The target was a transthyretin-like family protein from Panagrellus redivivus.

Target sequence: MKLHVVLLVVAFQLVSADERKFYAIKGRIFCNGAVIPKFVFKTVEHDTFKDDVREYYAYQSTIDLEAFDDDGFFNFDLELELIIPFKCGSCQGAIVRNIGTNYQFDSLAAAQSNVYRFGDIELSKLCRYFFSY

Starting minibinder sequence: MKLTFKPMSFGGINMLRVYIDGKVAPVVFMNPDTDIFAVLDEDDTPIELTAEQLKEIRDEYKKAYG

Predicted starting complex, target first:
């Protein structure tokens, strides 16, 4: 009786202690080939109860983020989105990326070895199709 | 193709995140001043939307932001 109760409590505590998910995100955005000195971006973790929204500043066109979040007791994976709002002349919108579970790890070291990279994005090129109408 | 939406406003930019069959669209454009509402795919190419789908996006934008 007592040994089985101790094992169950220890097993439950060990599972609970490994809730955090780490991730790393890198990439750059440009407006008409120019470096953007400062811009805002967000991460959104969708949870059963409410989204966890975090706001960051990026500098010199560059996102270079290392972070973590809890996936909650009843959620085992983060539903994580990267959101980069932009205004480049009349080109206004948002880049939205789903940071999949293959980029979420139980340690920072693993996340640092498996960075989510969205590359270099020229914002003016995203809008070129709309001015052709 | 089924569209769902989650509004988010920040940095003076009013936007909707657009989900296509439950998967978030990787780029959205929303400029009510020029009436440009569009969605790109993973290859940065405009996704063909029906007039009803475009109306749905515009209606949701107006519902969220007036």
């Amino acid at each position: 009786m007592k040994l089985h109760v101790v094992l169950l409590v220890v097993a439950f505590q060990l599972v609970s202690a490994d809730e955090r998910k780490f991730y790393a995100i890198k990439g750059r955005i440009f407006c008409n080939g120019a470096v953007i000195p400062k811009f805002v971006f967000k991460t959104v973790e969708h949870d059963t109860f409410k989204d966890d929204v975090r706001e960051y500043y990026a500098y010199q066109s560059t996102i270079d983020l290392e972070a973590f979040d809890d996936d909650g007791f009843f959620n085992f994976d983060l539903e994580l989105e990267l959101i980069i709002p932009f205004k480049c002349g009349s080109c206004q919108g948002a880049i939205v990326r789903n940071i999949g579970t293959n980029y979420q790890f139980d340690s920072l070291a693993a996340a640092q070895s498996n960075v989510y990279r969205f590359g270099d994005i020229e914002l003016s090129k995203l809008c070129r199709y709309f001015f052709s109408y | 193709m089924k569209l769902t939406f989650k509004p988010m406003s920040f940095g003076g930019i009013n936007m909707l995140r657009v989900y296509i069959d439950g998967k978030v669209a990787p780029v959205v454009f929303m400029n009510p001043d020029t009436d440009i509402f569009a969605v790109l795919d993973e290859d940065d190419t405009p996704i063909e939307l029906t007039a009803e789908q475009l109306k749905e996006i515009r209606d949701e934008y107006k519902k969220a932001y007036g």

Every structure and effect described here was computed, and none was measured in the laboratory.

## Candidate 1

With N31H/A38M/P46F present, the binder's hold on the target was predicted to loosen greatly. In the starting design, Asn31 hydrogen-bonded to the backbone of target Ser90, Ala38 lay against target Phe130, and loop residue Pro46 touched target Tyr129 and Phe130. The larger replacements may have crowded these surfaces, but no reliable complex emerged to show it.

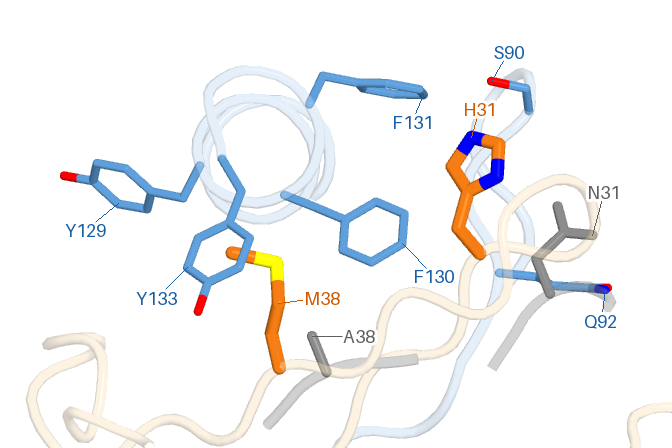
A38M and N31H near target Ser90, Tyr129 and Phe130, with old side chains in gray, new ones in orange and target residues in blue. Here and below, any dashes link polar atoms that lie close in one sampled model; the discussion ignores those that don't recur across predictions.

## Candidate 2

F10W/M30L/N31Y was a probable impairment to binding. Binder Phe10, in the first strand, had covered target Val40, Lys42, Ile83 and Pro85. In the third strand, Met30 had paired its backbone with target Gln92, and Asn31 had bonded to target Ser90. The variant could not be placed with confidence, leaving the responsible substitution unidentified.

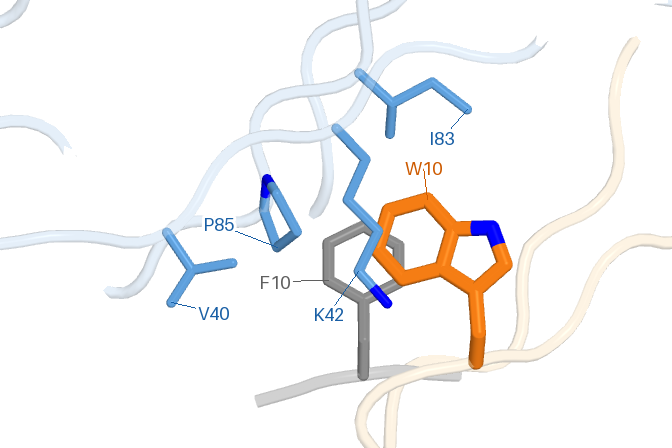
F10W beside target Val40, Lys42, Ile83 and Pro85.

## Candidate 3

The K6L/F29Y change sharply decreased the binder's predicted affinity. Leucine could not supply the side-chain hydrogen bond from binder Lys6 to target His46. Tyrosine added a hydroxyl where binder Phe29 had nestled among target Phe86, Cys91, Leu126, Cys127 and Phe130. Burying that polar group could have been costly, although the modelled arrangement was too uncertain to tell.

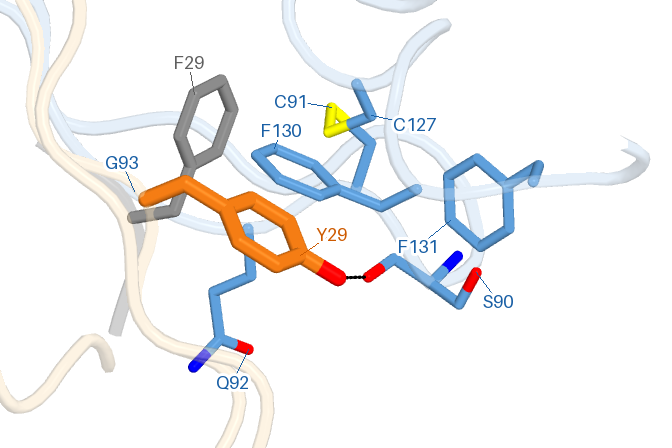
F29Y near target Cys91, Cys127 and Phe130.

## Candidate 4

Given A25R/F29M/L40R, the binder's grip was expected to weaken. Its loop residue Ala25 had only grazed target Val96, whereas Phe29 and Leu40 both lay against target Leu126 and Phe130. A charged arginine was plausibly a poor match for that hydrophobic patch, but no dependable pose was obtained. The starting sequence remained the working design.

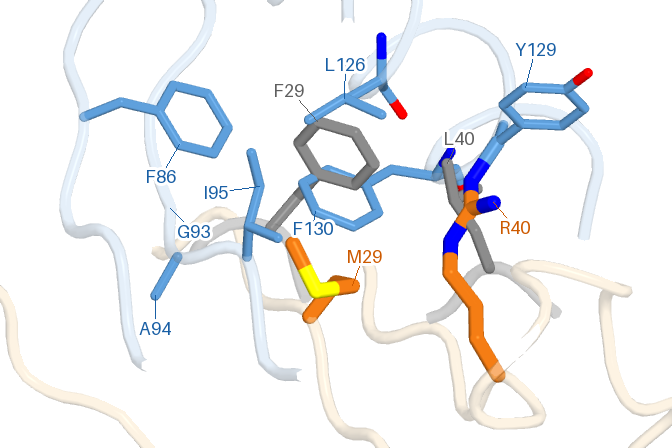
F29M and L40R near target Phe86, Leu126 and Phe130.

## Candidate 5

For M15L/D44N, the prediction was a large improvement. In the binder's second strand, Met15 had contacted target Ile83 and Ala94; Leu15 met Pro85, Gly93 and Ala94 instead. Binder Asn44 kept the aspartate's contact with target Leu126, and binder Phe10 gained one with target Phe41. Better seating of the leucine, or removal of a charge beside a hydrophobic residue, could have accounted for the gain. Both substitutions entered the working design.

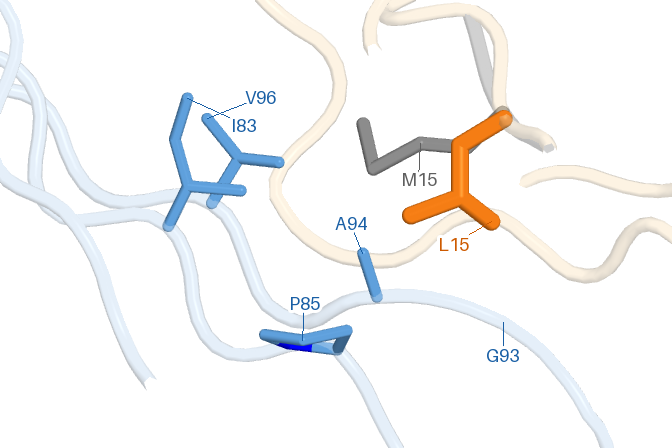
M15L with target Ile83, Pro85, Gly93 and Ala94.

## Candidate 6

Within the binder's first strand, M8L lowered the computed affinity. Leu8 touched target Ile83 just as Met8 had, but binder Ile13 lost contact with target Pro85 and Phe86. The branched side chain may have fitted less readily than flexible methionine and displaced the neighboring strand. Met8 was retained.

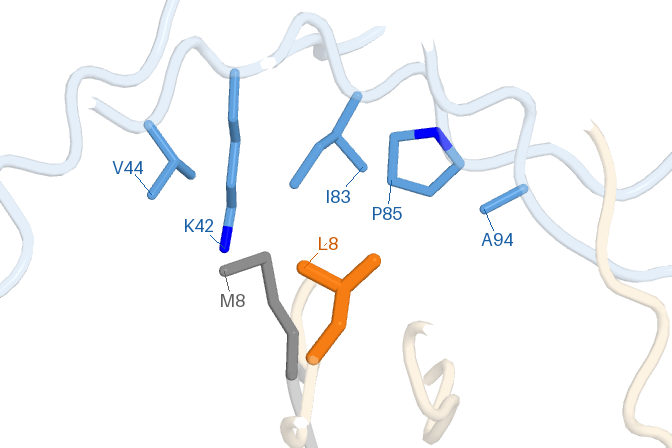
M8L near target Lys42, Ile83 and Pro85.

## Candidate 7

With F29A/I36E/T45E in place, the hold on the target was predicted to tighten. Binder Ala29 kept only target Leu126 from the phenylalanine's broad set of partners. Glu36 touched target Phe130 but no longer Phe131, and Glu45 brushed target Tyr129 where threonine had made no lasting contact.

Elsewhere, binder Ile13, Asn31 and Pro32 gained contacts with target Lys87, Phe130 and Gln92, respectively, while binder Lys6, Tyr19 and Val28 lost some packing. Less bulk at position 29 may have let the third strand settle differently, although no substitution was tested alone. All three were carried forward.

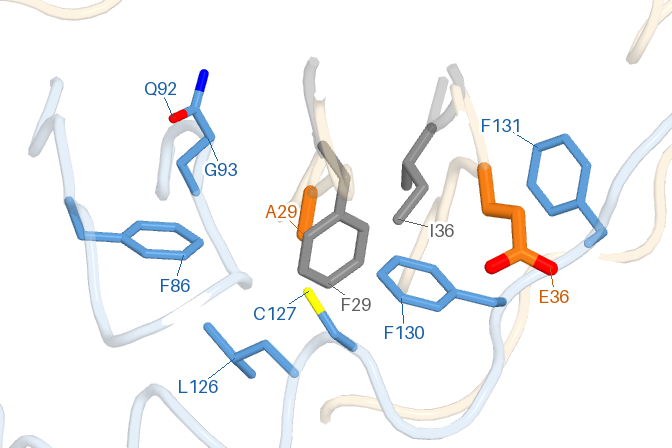
F29A and I36E near target Phe86, Leu126, Phe130 and Phe131.

## Candidate 8

P26G was probably a severe impairment. Binder Pro26, in the loop preceding the third strand, had made backbone hydrogen bonds to target Val96 and Arg97. Gly26 held no stable contact, and binder Leu15 and Arg17 also lost packing, despite gains along the third strand. Because glycine has the same carbonyl, the result suggested that proline's ring had held the backbone in position to bond.

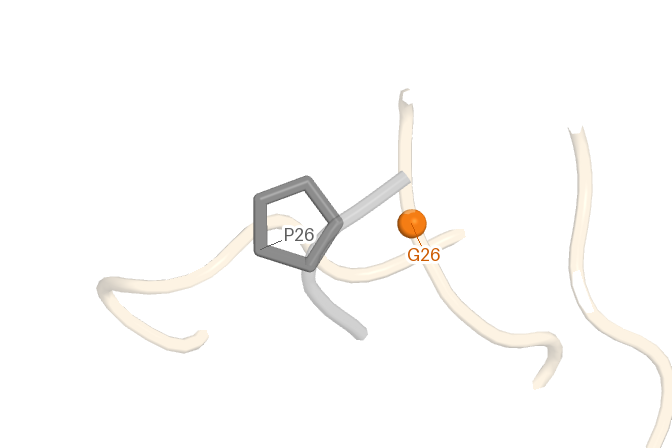
P26G, with the earlier binder superimposed on the new pose and no target residue near enough to draw.

## Candidate 9

In the binder's fourth strand, E36Y greatly reduced the predicted affinity. Glu36 had rested on target Phe130, which Tyr36 hardly reached. The adjacent binder Phe37 lost its backbone hydrogen bond to target Phe131, while binder Leu54 and Ile13 lost contact with target Phe131 and Pro85, respectively. The ring may have disturbed pairing with the target's C-terminal segment.

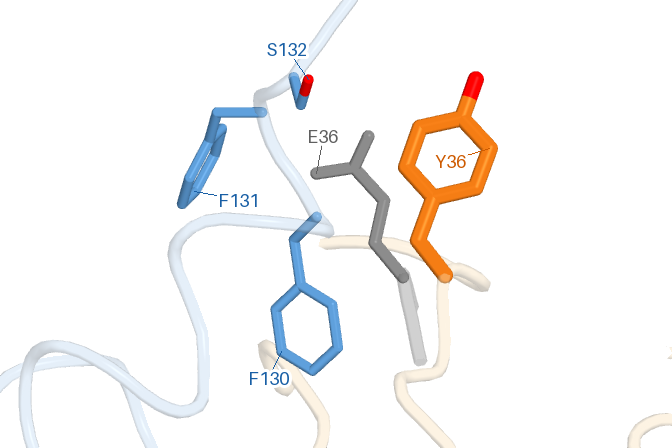
E36Y beside target Phe130, Phe131 and Ser132.

## Candidate 10

When the binder carried P26G/F37W, its hold was expected to loosen markedly. Both original residues had made backbone hydrogen bonds, Pro26 to target Val96 and Arg97, and Phe37 to target Phe131. No trustworthy complex was obtained. Since P26G alone had been strongly unfavorable, the tryptophan's effect could not be judged.

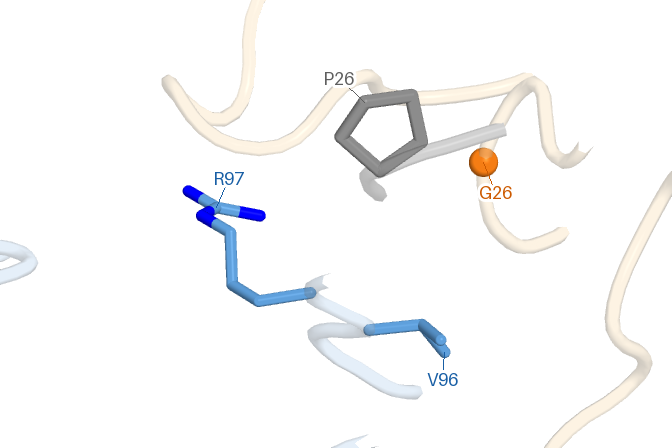
P26G near target Val96 and Arg97, with the variant superimposed on the earlier design's pose.

## Candidate 11

N44Y was a likely setback for binding. Asn44, in a binder loop, had touched target Leu126. Tyr44 preserved that contact, reached target Ile121 and hydrogen-bonded to target Arg97. These added interactions did not explain the decline, and the asparagine was kept.

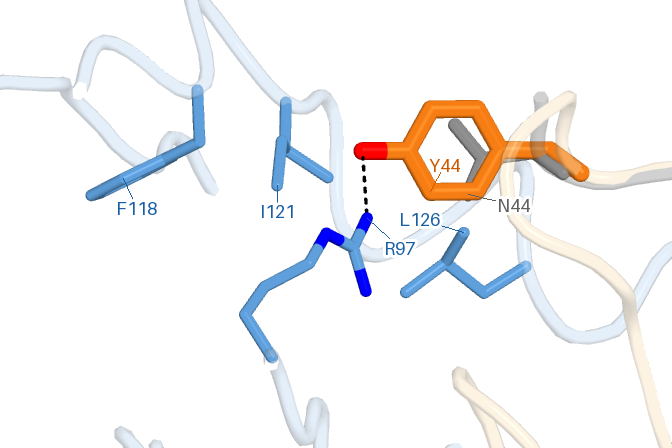
N44Y among target Arg97, Phe118, Ile121 and Leu126.

## Candidate 12

The P26M/A29I/E42V change substantially decreased the modelled affinity. Binder Met26 lost the proline's bonds to target Val96 and Arg97, Ile29 touched target Gly93 instead of Leu126, and Val42 still contacted target Arg97 but lacked the glutamate's complementary charge. The binder shifted: its Val39 paired with the backbone of target Arg128 and Tyr129, while its Phe10 left target Val40 and Phe41. Losing the proline may have sufficed, though the other substitutions could have contributed.

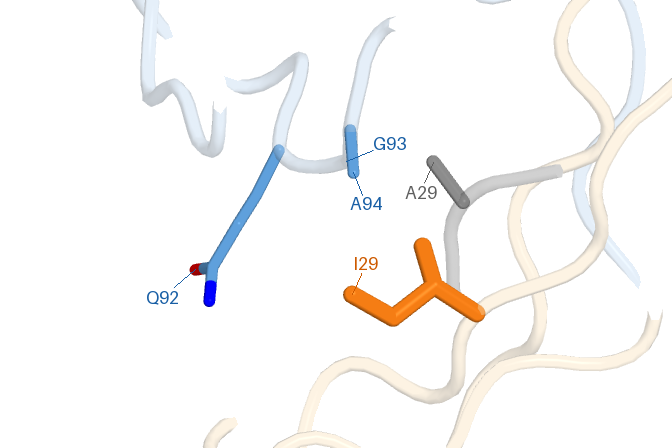
A29I near target Gln92, Gly93 and Ala94, with the earlier binder superimposed on the new pose.

## Candidate 13

With P32I present, the binder was predicted to hold the target more tightly. Pro32, just beyond the third strand, had touched target Gln92. Ile32 kept that contact, packed against target Ser90 and formed a backbone hydrogen bond with it. Unlike proline, isoleucine has a backbone NH, which probably allowed the strand pairing to extend.

Binder Asp33 also reached target Ser90, and Asn44 bonded to target Arg97, although binder Leu15 and Arg17 lost some packing. P32I joined the working design.

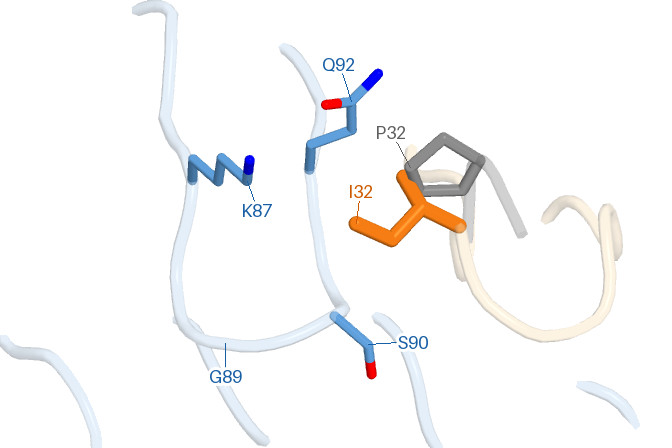
P32I with target Lys87, Gly89, Ser90 and Gln92.

## Candidate 14

For R17I/N31L, the computed outcome was an impairment. Binder Arg17, in the second strand, had formed a salt bridge with target Glu81; Ile17 touched target Val96 instead. Binder Leu31 added target Ser90, Cys127 and Phe131 to the asparagine's contact with Phe130. However, binder Asp33 left target Ser90, and Asn44 lost its bond to target Arg97. The lost polar interactions may have outweighed the added packing.

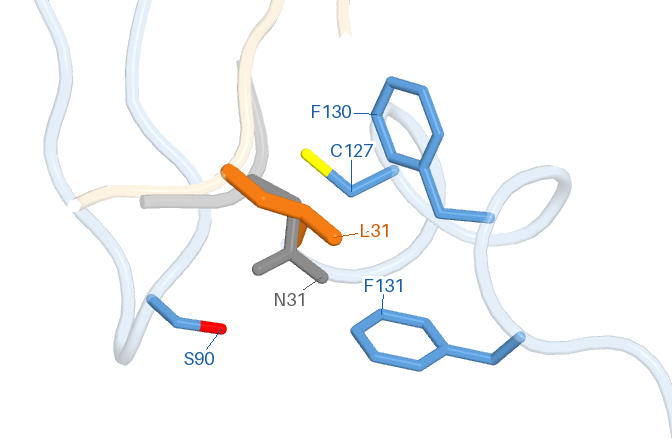
N31L among target Ser90, Cys127, Phe130 and Phe131.

## Candidate 15

Within the binder, P26F caused a large drop in predicted affinity. The proline had anchored its loop to target Val96 and Arg97, and the variant had no well-defined binding position. Since bulky phenylalanine and tiny glycine both fared poorly, backbone restraint seemed more important here than side-chain size.

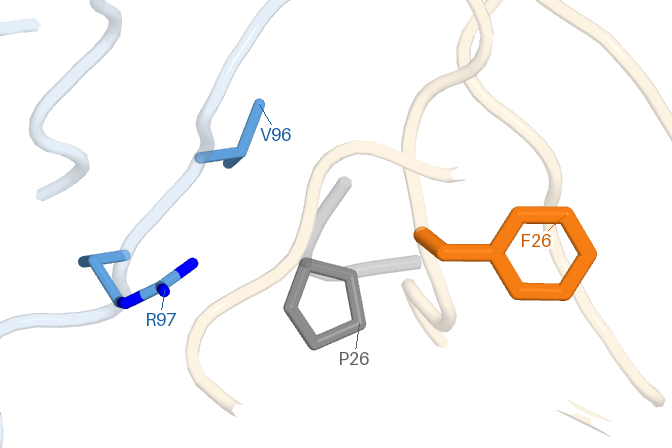
P26F near target Val96 and Arg97, with the variant superimposed on the earlier design's pose.

## Candidate 16

Given V27I/V28L/E36Y, the binder's grip was expected to weaken considerably. In its third strand, Ile27 added target Ile95 to the valine's contact with Leu126, and Leu28 preserved the backbone bond to target Ala94. Binder Tyr36 exchanged target Phe130 for Phe131 and Tyr133, while binder Phe10 lost target Glu55. E36Y was the likeliest cause, having been strongly unfavorable alone.

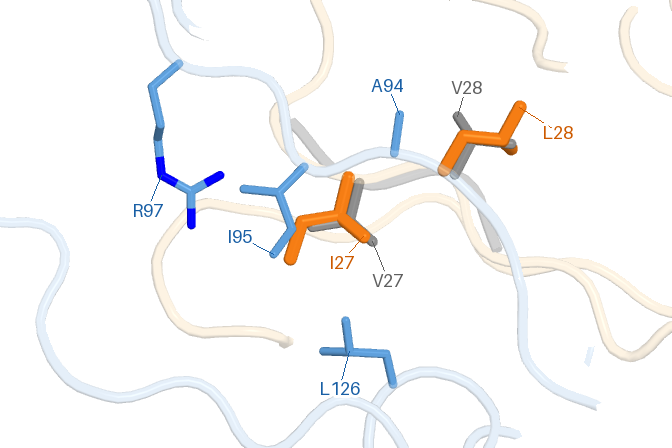
V27I and V28L beside target Ala94, Ile95, Arg97 and Leu126.

## Candidate 17

Y61I was a probable major loss for binding. Tyr61, in the binder's helix, had only skimmed target Gln92, and Ile61 made no persistent contact. Binder Phe10 lost target Phe41, and Ile13 lost target Pro85 and Phe86, although binder Leu15 and Arg17 regained packing. The tyrosine may have acted indirectly, by bracing the binding strands.

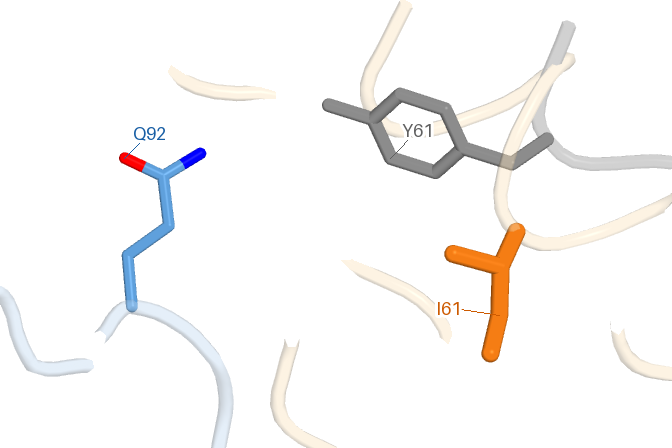
Y61I near target Gln92.

## Candidate 18

The V28A/E42D/P46D change left the predicted affinity essentially unaltered. Binder Ala28 maintained the backbone bond to target Ala94, which required no particular side chain. In the binder's loop, Asp42 grazed target Arg97 as glutamate had, and Asp46 gave up the proline's contact with target Tyr129. That contact appeared dispensable in this combination. The working design was unchanged.

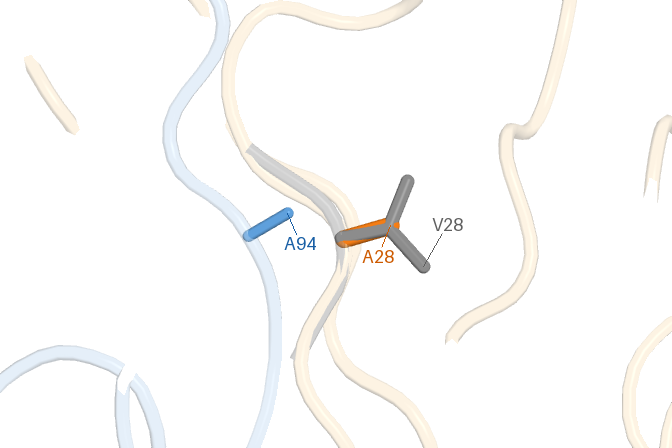
V28A beside target Ala94.

## Overall design and target preferences

The best design was candidate 13, which carried M15L/F29A/P32I/I36E/D44N/T45E. Its interface was modelled with confidence, and it was predicted to bind far better than the starting design.

Final sequence: MKLTFKPMSFGGINLLRVYIDGKVAPVVAMNIDTDEFAVLDEDNEPIELTAEQLKEIRDEYKKAYG

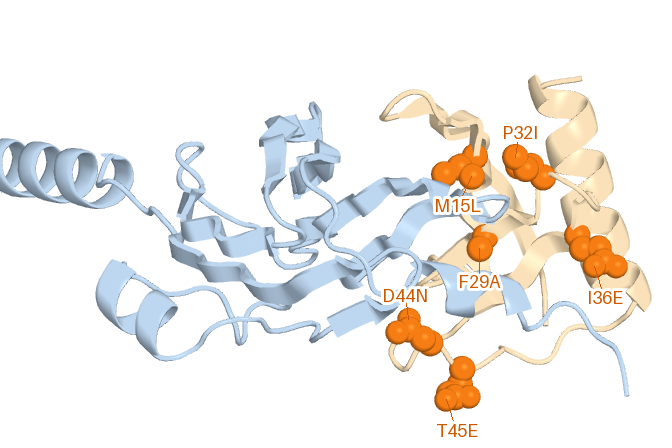
The final complex, with the target in pale blue, the binder in pale orange and side chains that differ from the start as orange spheres.

The predictions favored a binder that paired its backbone with the target from Ser90 to Arg97, through binder positions 26, 28, 30 and 32. Proline suited position 26, whereas position 32 did better with isoleucine, which could donate a backbone hydrogen bond. Alanine was tolerated at position 28 alongside other changes.

On one side of this pairing, the favored design placed nonpolar Met8, Phe10, Ile13 and Leu15 over the target surface around Val40, Ile83, Pro85 and Ala94, with binder Arg17 meeting target Glu81. On the other, compact binder residues Val27, Ala29, Ala38 and Leu40 covered target Leu126, Tyr129 and Phe130, flanked by polar Asn31, Glu36 and Asn44. Several of these preferences rested only on modelled contacts or grouped substitutions.

The predictions argued against replacing binder Pro26, placing tyrosine at position 36 or 44, or exchanging Met8 for leucine or Tyr61 for isoleucine. Added bulk and extra contacts were unreliable guides, and the computed outcomes generally favored preserving backbone pairing and the salt bridge with modestly sized side chains around them.